# Editing a nanobody against an IS200/IS605 transposase

The target was an IS200/IS605 family transposase from Bacillaceae, possibly just one domain of it. Its binding site lay on helices, where hydrophobic and aromatic side chains mingled with charged ones.

Target sequence: MSEYNRNRHARYKLTYHLVVVTKYRKKCISQNMMKRLKEITDSLFEKWNCQVIEMNGEEDHIHILFDAPPQINLVNTINSYKTVTSRYIRKEFSQELSRFYWKPYF

Starting nanobody: QVKLEESGGGLVQAGGSLRLSCAASGSTSNLFNMGWFRQAPGKEREFVADILLLSGNTYYADSVKGRFTIYRDNYKNTVYLQMNSLKPEDTAVYYCNADDDVRLEDYWGQGTQVTVSS

Computed backbone of the complex, before any changes:
Amino acid sequence: MSEYNRNRHARYKLTYHLVVVTKYRKKCISQNMMKRLKEITDSLFEKWNCQVIEMNGEEDHIHILFDAPPQINLVNTINSYKTVTSRYIRKEFSQELSRFYWKPYF
Amino acid sequence: QVKLEESGGGLVQAGGSLRLSCAASGSTSNLFNMGWFRQAPGKEREFVADILLLSGNTYYADSVKGRFTIYRDNYKNTVYLQMNSLKPEDTAVYYCNADDDVRLEDYWGQGTQVTVSS
Repeated sequence: MSEYNRNRHARYKLTYHLVVVTKYRKKCISQNMMKRLKEITDSLFEKWNCQVIEMNGEEDHIHILFDAPPQINLVNTINSYKTVTSRYIRKEFSQELSRFYWKPYF
Repeated sequence: QVKLEESGGGLVQAGGSLRLSCAASGSTSNLFNMGWFRQAPGKEREFVADILLLSGNTYYADSVKGRFTIYRDNYKNTVYLQMNSLKPEDTAVYYCNADDDVRLEDYWGQGTQVTVSS
């Protein structure tokens, strides 16, 4: 606690910075794909009681700054994020991704 | 644990309209989205449209933008695809799809045939 008596019922949010890169670091993230990723990310994190503060990136990675409850299982949350977004993007952008991957990766 | 059932397919003349329905049943509380894909003979399955169930945000393949509309019934686990200005190129089996963000699985319906005659 900073300068006051600690509140026994105080709730805290923790801020995390997540960086996710594309498989083999391919520069496959288009502007439309980034926009869609942002929509999916916002919706997933809302379901998980997280708040996306900032999301940006380049063709081969994204950065996500987010608040989460202190009790979050971060490892499971990141695994779920990567699994869901990978499956989503592979399904919605399969033709665009075929230029970068011989198999359906992302 | 989730079953998706499509309906509303059929034969229609070019320029006509159809409405597809997809009803989800079972353990649906963790569904993140519902959407539509299609597969023409000899081609790969392709994305058509999607709706995120929490936000209501929709997303469309370029080939159907302005002609197809996806929407949901807030009181049912049912999503609709209104297909207007149909073209012979829209002929395909249409599949409903949904993702579960807790179980990390996706689900597919059996498909419904849409045939657009010229």

Residues are numbered sequentially along each chain, without an antibody numbering scheme. All structures and binding changes described here were predicted, and none was measured. Each candidate was built from, and compared with, the current lead.

## N33G and E105Q

The first candidate, N33G in CDR1 with E105Q in CDR3, scored far above the starting design. Binder N33 had hydrogen-bonded to target Y88, and the E105 backbone to target R87; their replacements made only glancing contact. Binder D50 also left Y88, while F32 reached target V84. Better hydrophobic seating may have outweighed the lost bonds, though the contacts explained little. Both edits were kept.

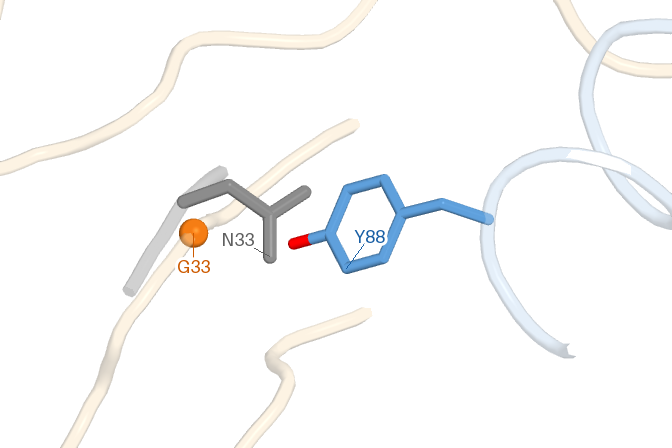
N33G beside target Y88, with the old side chain gray, the new orange and target residues blue. Here and below, any dashes link polar atoms that lie close in one sampled model; the text counts only contacts that most of the models share.

## N30P and Y59R

N30P in CDR1 with Y59R in CDR2 was predicted to be severely damaging, and yielded no reliable pose. Binder N30 had made a backbone hydrogen bond to target K47, which proline's rigid ring might disturb. Binder Y59 had rested against target R36, E92 and F93.

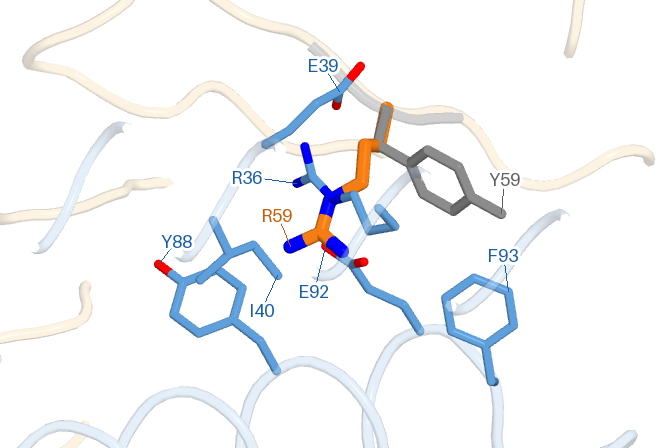
Y59R overlaid on the earlier pose, near target R36, E92 and F93.

## L54M and D100Y

The calculation strongly disfavored L54M in CDR2 with D100Y in CDR3, and could not place the nanobody confidently. Binder L54 had lain against target E46 and K47, while D100 only grazed target R87. Flexible methionine or bulky tyrosine could have been responsible.

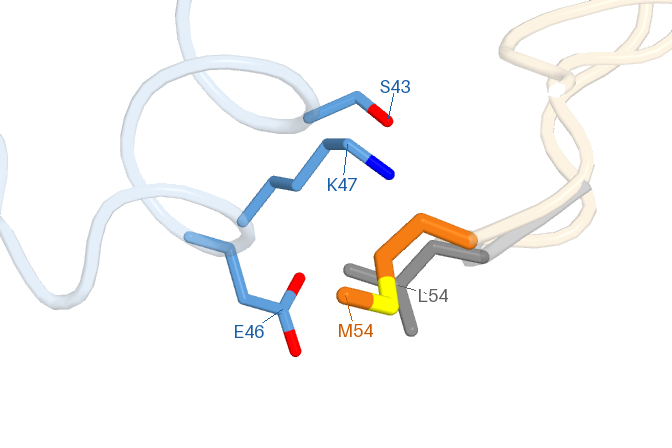
L54M beside target S43, E46 and K47.

## L31A, F32D and L54F

Together, L31A, F32D and L54F scored far below the current lead, with no dependable pose. Binder L31 had been peripheral, but F32 had nestled among target I40, S43, L44, V84 and Y88. Burying an aspartate there would probably be costly, although position 54 changed too.

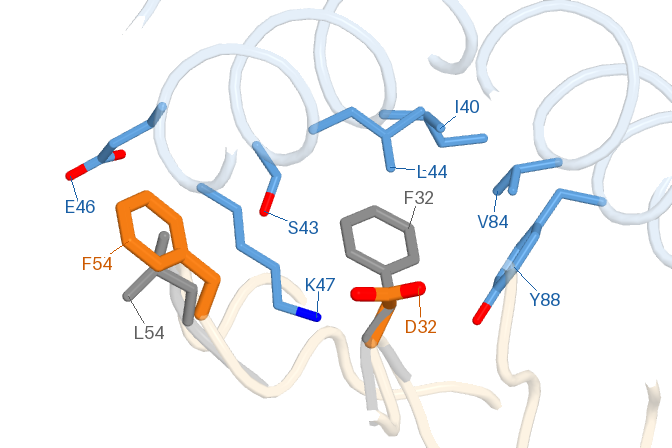
F32D and L54F overlaid on the earlier pose, near target I40, L44, K47 and Y88.

## S29F, L54D and S55I

S29F, L54D and S55I were computed to be highly unfavorable, leaving the pose uncertain. Neither binder serine had contributed much contact. Aspartate at 54 would replace hydrophobic packing with a negative charge near target E46, one plausible cause.

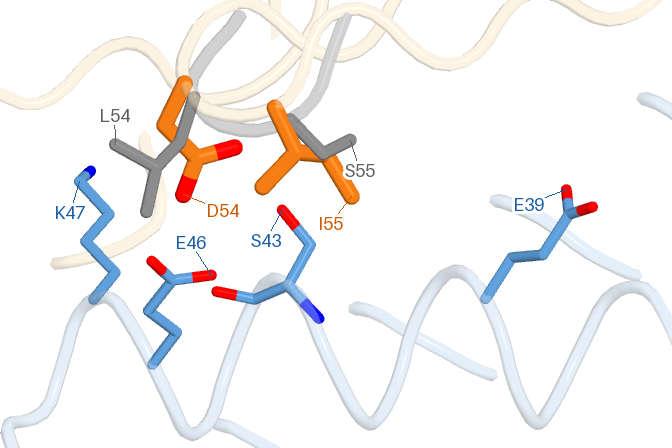
L54D and S55I overlaid on the earlier pose, near target S43, E46 and K47.

## L54M and L104F

Pairing L54M with L104F in CDR3 was predicted to be very damaging, and no trustworthy complex emerged. Binder L104 had fitted against target S80 and T83, where a ring might be too large. L54M had now appeared in two steep losses, though never alone.

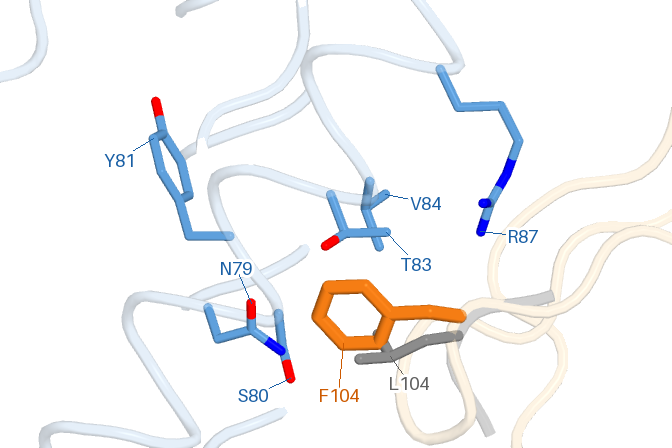
L104F overlaid on the earlier pose, near target S80, T83 and V84.

## L54V and Y59R

L54V with Y59R was predicted to be tolerated, scoring about level with the current lead, which stayed. Valine preserved the packing against target E46 and K47, and binder S55 gained a hydrogen bond to target S43. Arginine formed a salt bridge with target E92 but approached positive R36, effects that perhaps cancelled. Its acceptance here cast suspicion on N30P in the earlier pair.

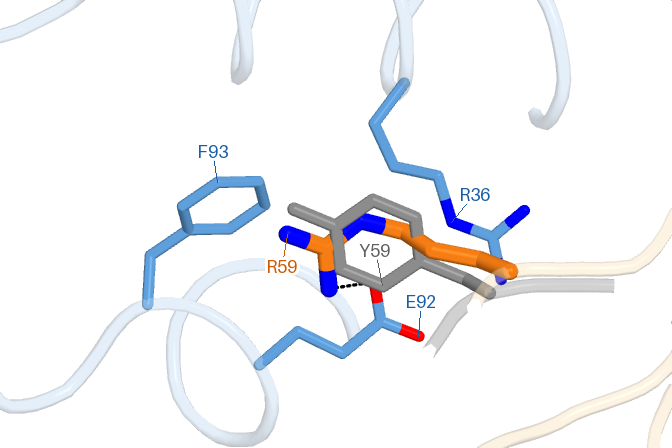
Y59R among target R36, E92 and F93.

## S55D and Y59W

The calculation favored S55D with Y59W, both in CDR2. Aspartate hydrogen-bonded to target S43, despite lying near negative E46. The larger tryptophan ring retained tyrosine's contacts and extended to target N32. Either could have helped, and both entered the lead.

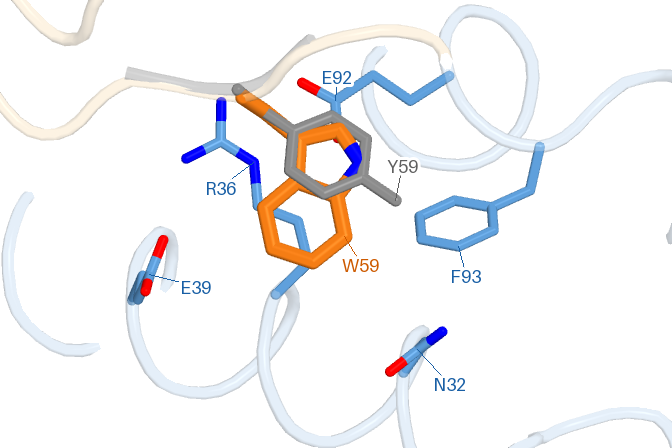
Y59W near target N32, R36, E92 and F93.

## N57H and D100E

N57H with D100E was computed to be neutral, and neither was retained. Histidine settled against target E39, and binder D99 gained a hydrogen bond to target Y88. Glutamate at 100 remained marginal, like the aspartate before it. The added contacts apparently counted for little.

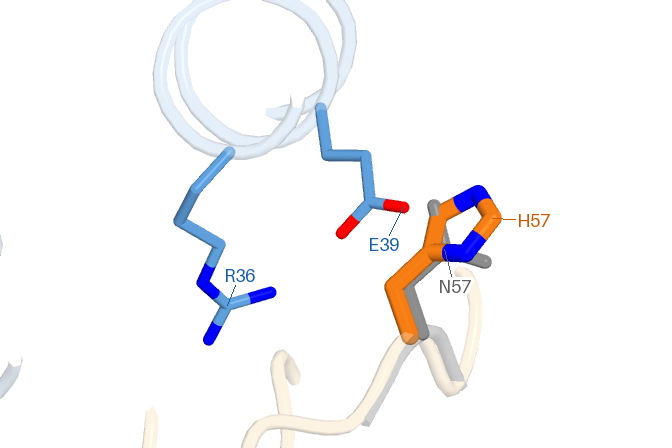
N57H beside target R36 and E39.

## G33D and D99N

G33D with D99N scored far below the current lead. Aspartate at 33 restored a hydrogen bond to target Y88, but asparagine at 99 traded salt bridges with target R87 and K91 for a hydrogen bond to R87. It also lost its packing on Y88, and binder L52 left target I40. Polar contacts seemingly repaid neither the lost charge pairing nor the lost packing.

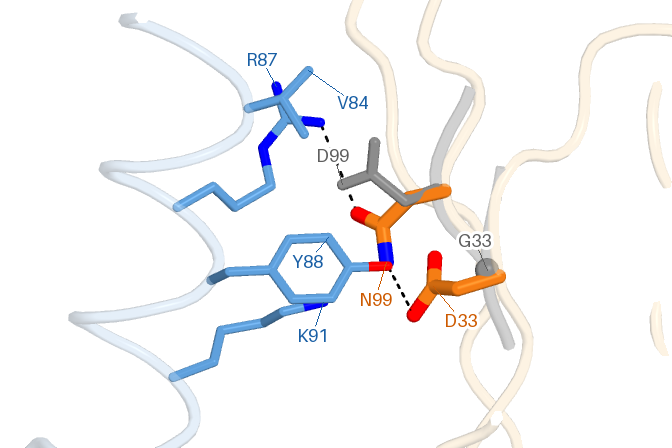
D99N and G33D near target R87, Y88 and K91.

## N30F and F32L

N30F with F32L, both in CDR1, was strongly disfavored by the calculation and produced no credible pose. Leucine might have fitted the hydrophobic patch around target I40 and V84 poorly, or phenylalanine at 30 might have displaced the backbone from target K47.

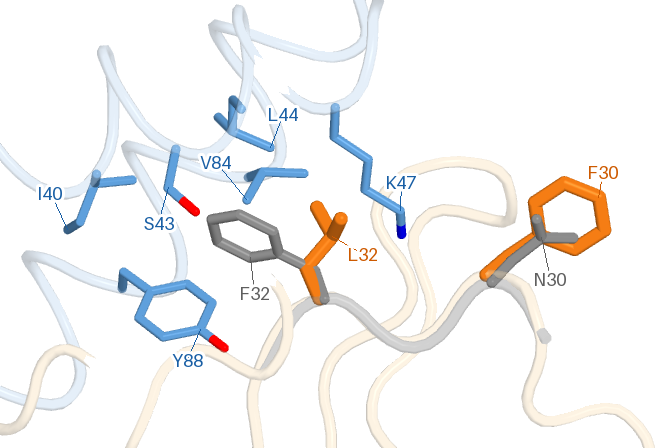
F32L and N30F overlaid on the earlier pose, near target I40, K47, V84 and Y88.

## W59Y and L104Y

W59Y with L104Y was computed to be unfavorable. Tyrosine at 59 gave up contact with target N32. Tyrosine at 104 kept leucine's contacts and hydrogen-bonded to the backbone of target N76, while binder D101 gained a backbone bond to target S80. These contacts did not readily explain the decline.

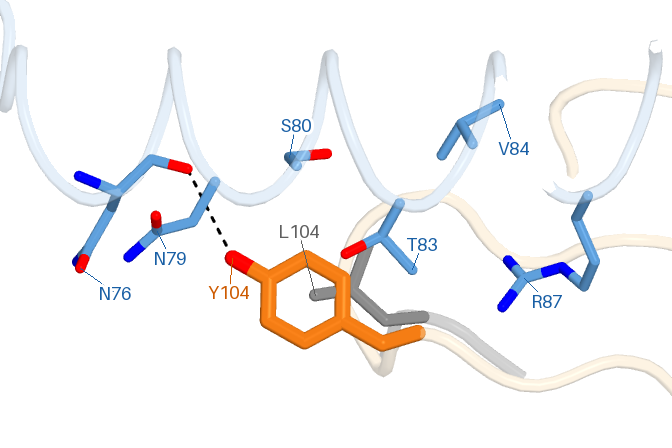
L104Y near target N76, S80, T83 and R87.

## D55R, W59Y and D99L

The combination of D55R, W59Y and D99L was predicted to be advantageous, and became the current lead. Arginine at 55 replaced a likely repulsion from target E46 with salt bridges to D42 and E46. Leucine at 99 surrendered its predecessor's salt bridges but packed against target V84, R87 and Y88, while binder D106 paired with R87. Hydrophobic contact may thus have compensated where asparagine could not. Tyrosine at 59 again relinquished target N32, suggesting that this contact was dispensable.

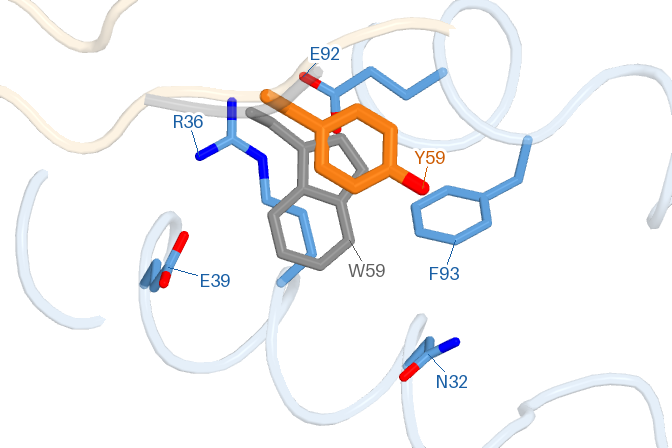
W59Y near target N32, R36, E92 and F93.

## L52V and Y59E

L52V with Y59E, both in CDR2, scored far below the current lead and lacked a convincing pose. Binder L52 had spanned target R36, I40 and Y88, perhaps beyond valine's reach. Glutamate at 59 would remove a ring and bring negative charge toward target E92.

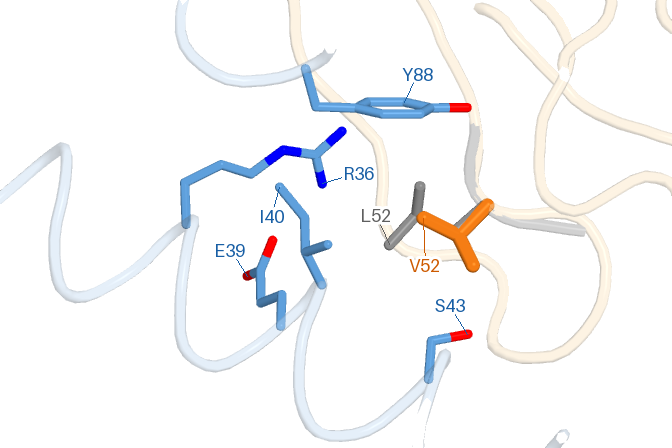
L52V overlaid on the earlier pose, near target R36, I40 and Y88.

## S29Y and F32Q

S29Y with F32Q was predicted to be heavily damaging. Binder position 29 still only brushed target K47. Glutamine hydrogen-bonded to target S43 but abandoned I40 and V84, and binder L52, L99 and D101 each lost contact. A polar amide seemed a poor filling for this hydrophobic patch.

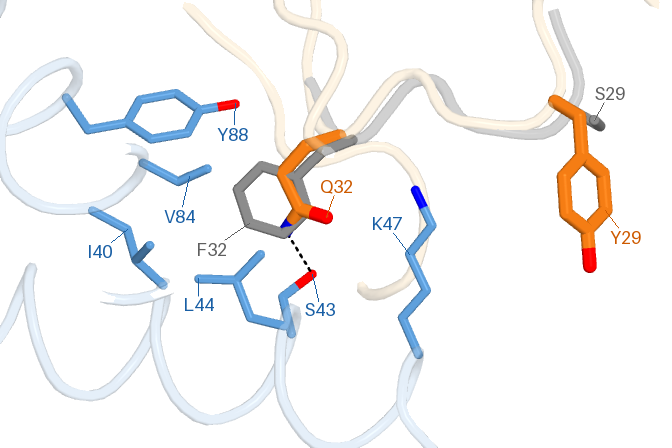
F32Q and S29Y near target I40, S43, K47 and V84.

## F32M, T58E and Y59F

F32M, T58E and Y59F were predicted to be tolerated, without displacing the current lead. Methionine, unlike glutamine, still reached target I40 and V84, although some binder contacts with target K47 and S43 lapsed. Position 58 remained peripheral. Phenylalanine at 59 preserved tyrosine's packing, suggesting that the hydroxyl mattered little.

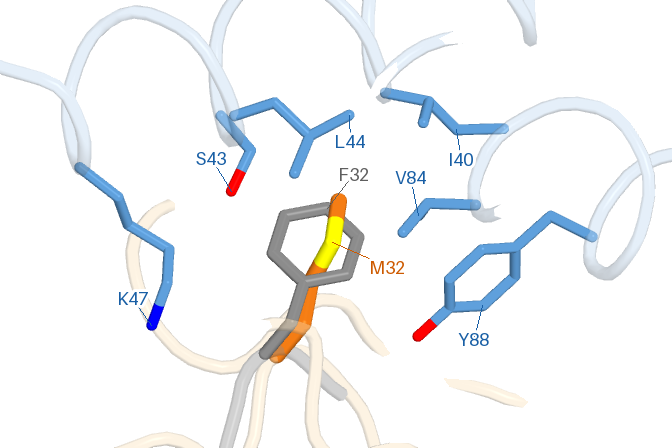
F32M among target I40, L44, V84 and Y88.

## D50I and L99I

The calculation disfavored D50I in CDR2 with L99I in CDR3. Isoleucine at 50 exchanged salt bridges with target R36 and K91 for packing, while isoleucine at 99 shifted from target V84 toward K91. Binder N97 also lost its hydrogen bond to K91. Lost charge pairing and altered shape may both have contributed.

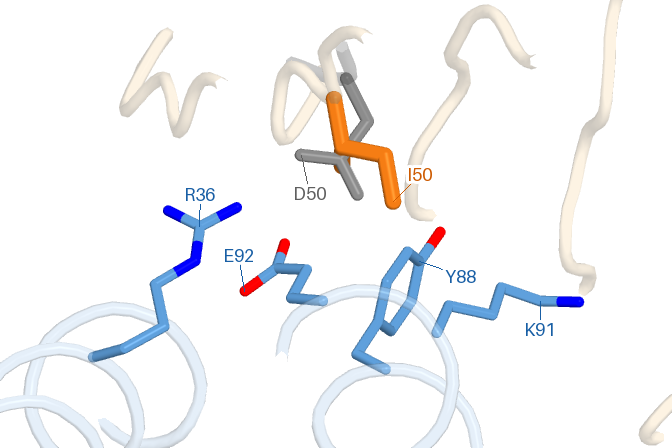
D50I near target R36, Y88, K91 and E92.

## The resulting design

The best design came from the D55R, W59Y and D99L candidate. It differed from the start by N33G, S55R, D99L and E105Q, scored far above it, and had a confidently predicted interface.

Final nanobody: QVKLEESGGGLVQAGGSLRLSCAASGSTSNLFGMGWFRQAPGKEREFVADILLLRGNTYYADSVKGRFTIYRDNYKNTVYLQMNSLKPEDTAVYYCNALDDVRLQDYWGQGTQVTVSS

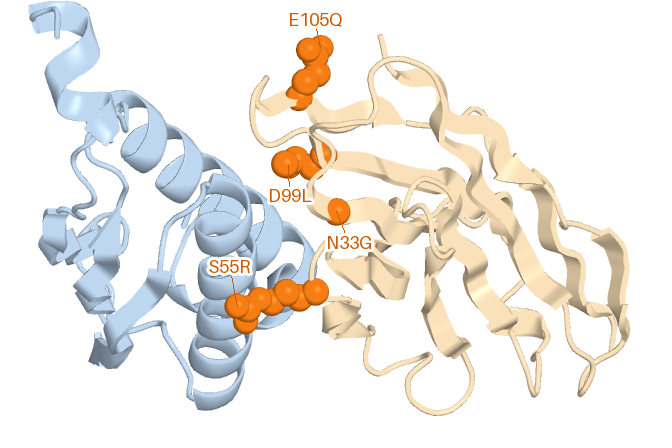
The final complex, with the target pale blue, the binder pale orange and changed side chains as orange spheres.

## What the target wanted

The predictions favored a hydrophobic center around target I40, L44, V84 and Y88, served by phenylalanine or methionine at binder position 32 and leucines at 52 and 99. Around it they favored complementary charges: binder R55 facing target D42 and E46, D50 facing R36 and K91, and D106 facing R87. Binder D101, paired with target K47, was never varied.

Elsewhere, the better-scoring candidates had glycine at binder position 33, leucine or valine at 54, leucine at 104 and asparagine at 30. Position 59 accepted aromatic rings, and arginine in one pairing.

The predictions argued against polar side chains at 32, rings at 104, removing the charge at 50, and adding hydrogen bonds at the expense of central packing. Because every candidate combined edits, each single-position preference remained an inference.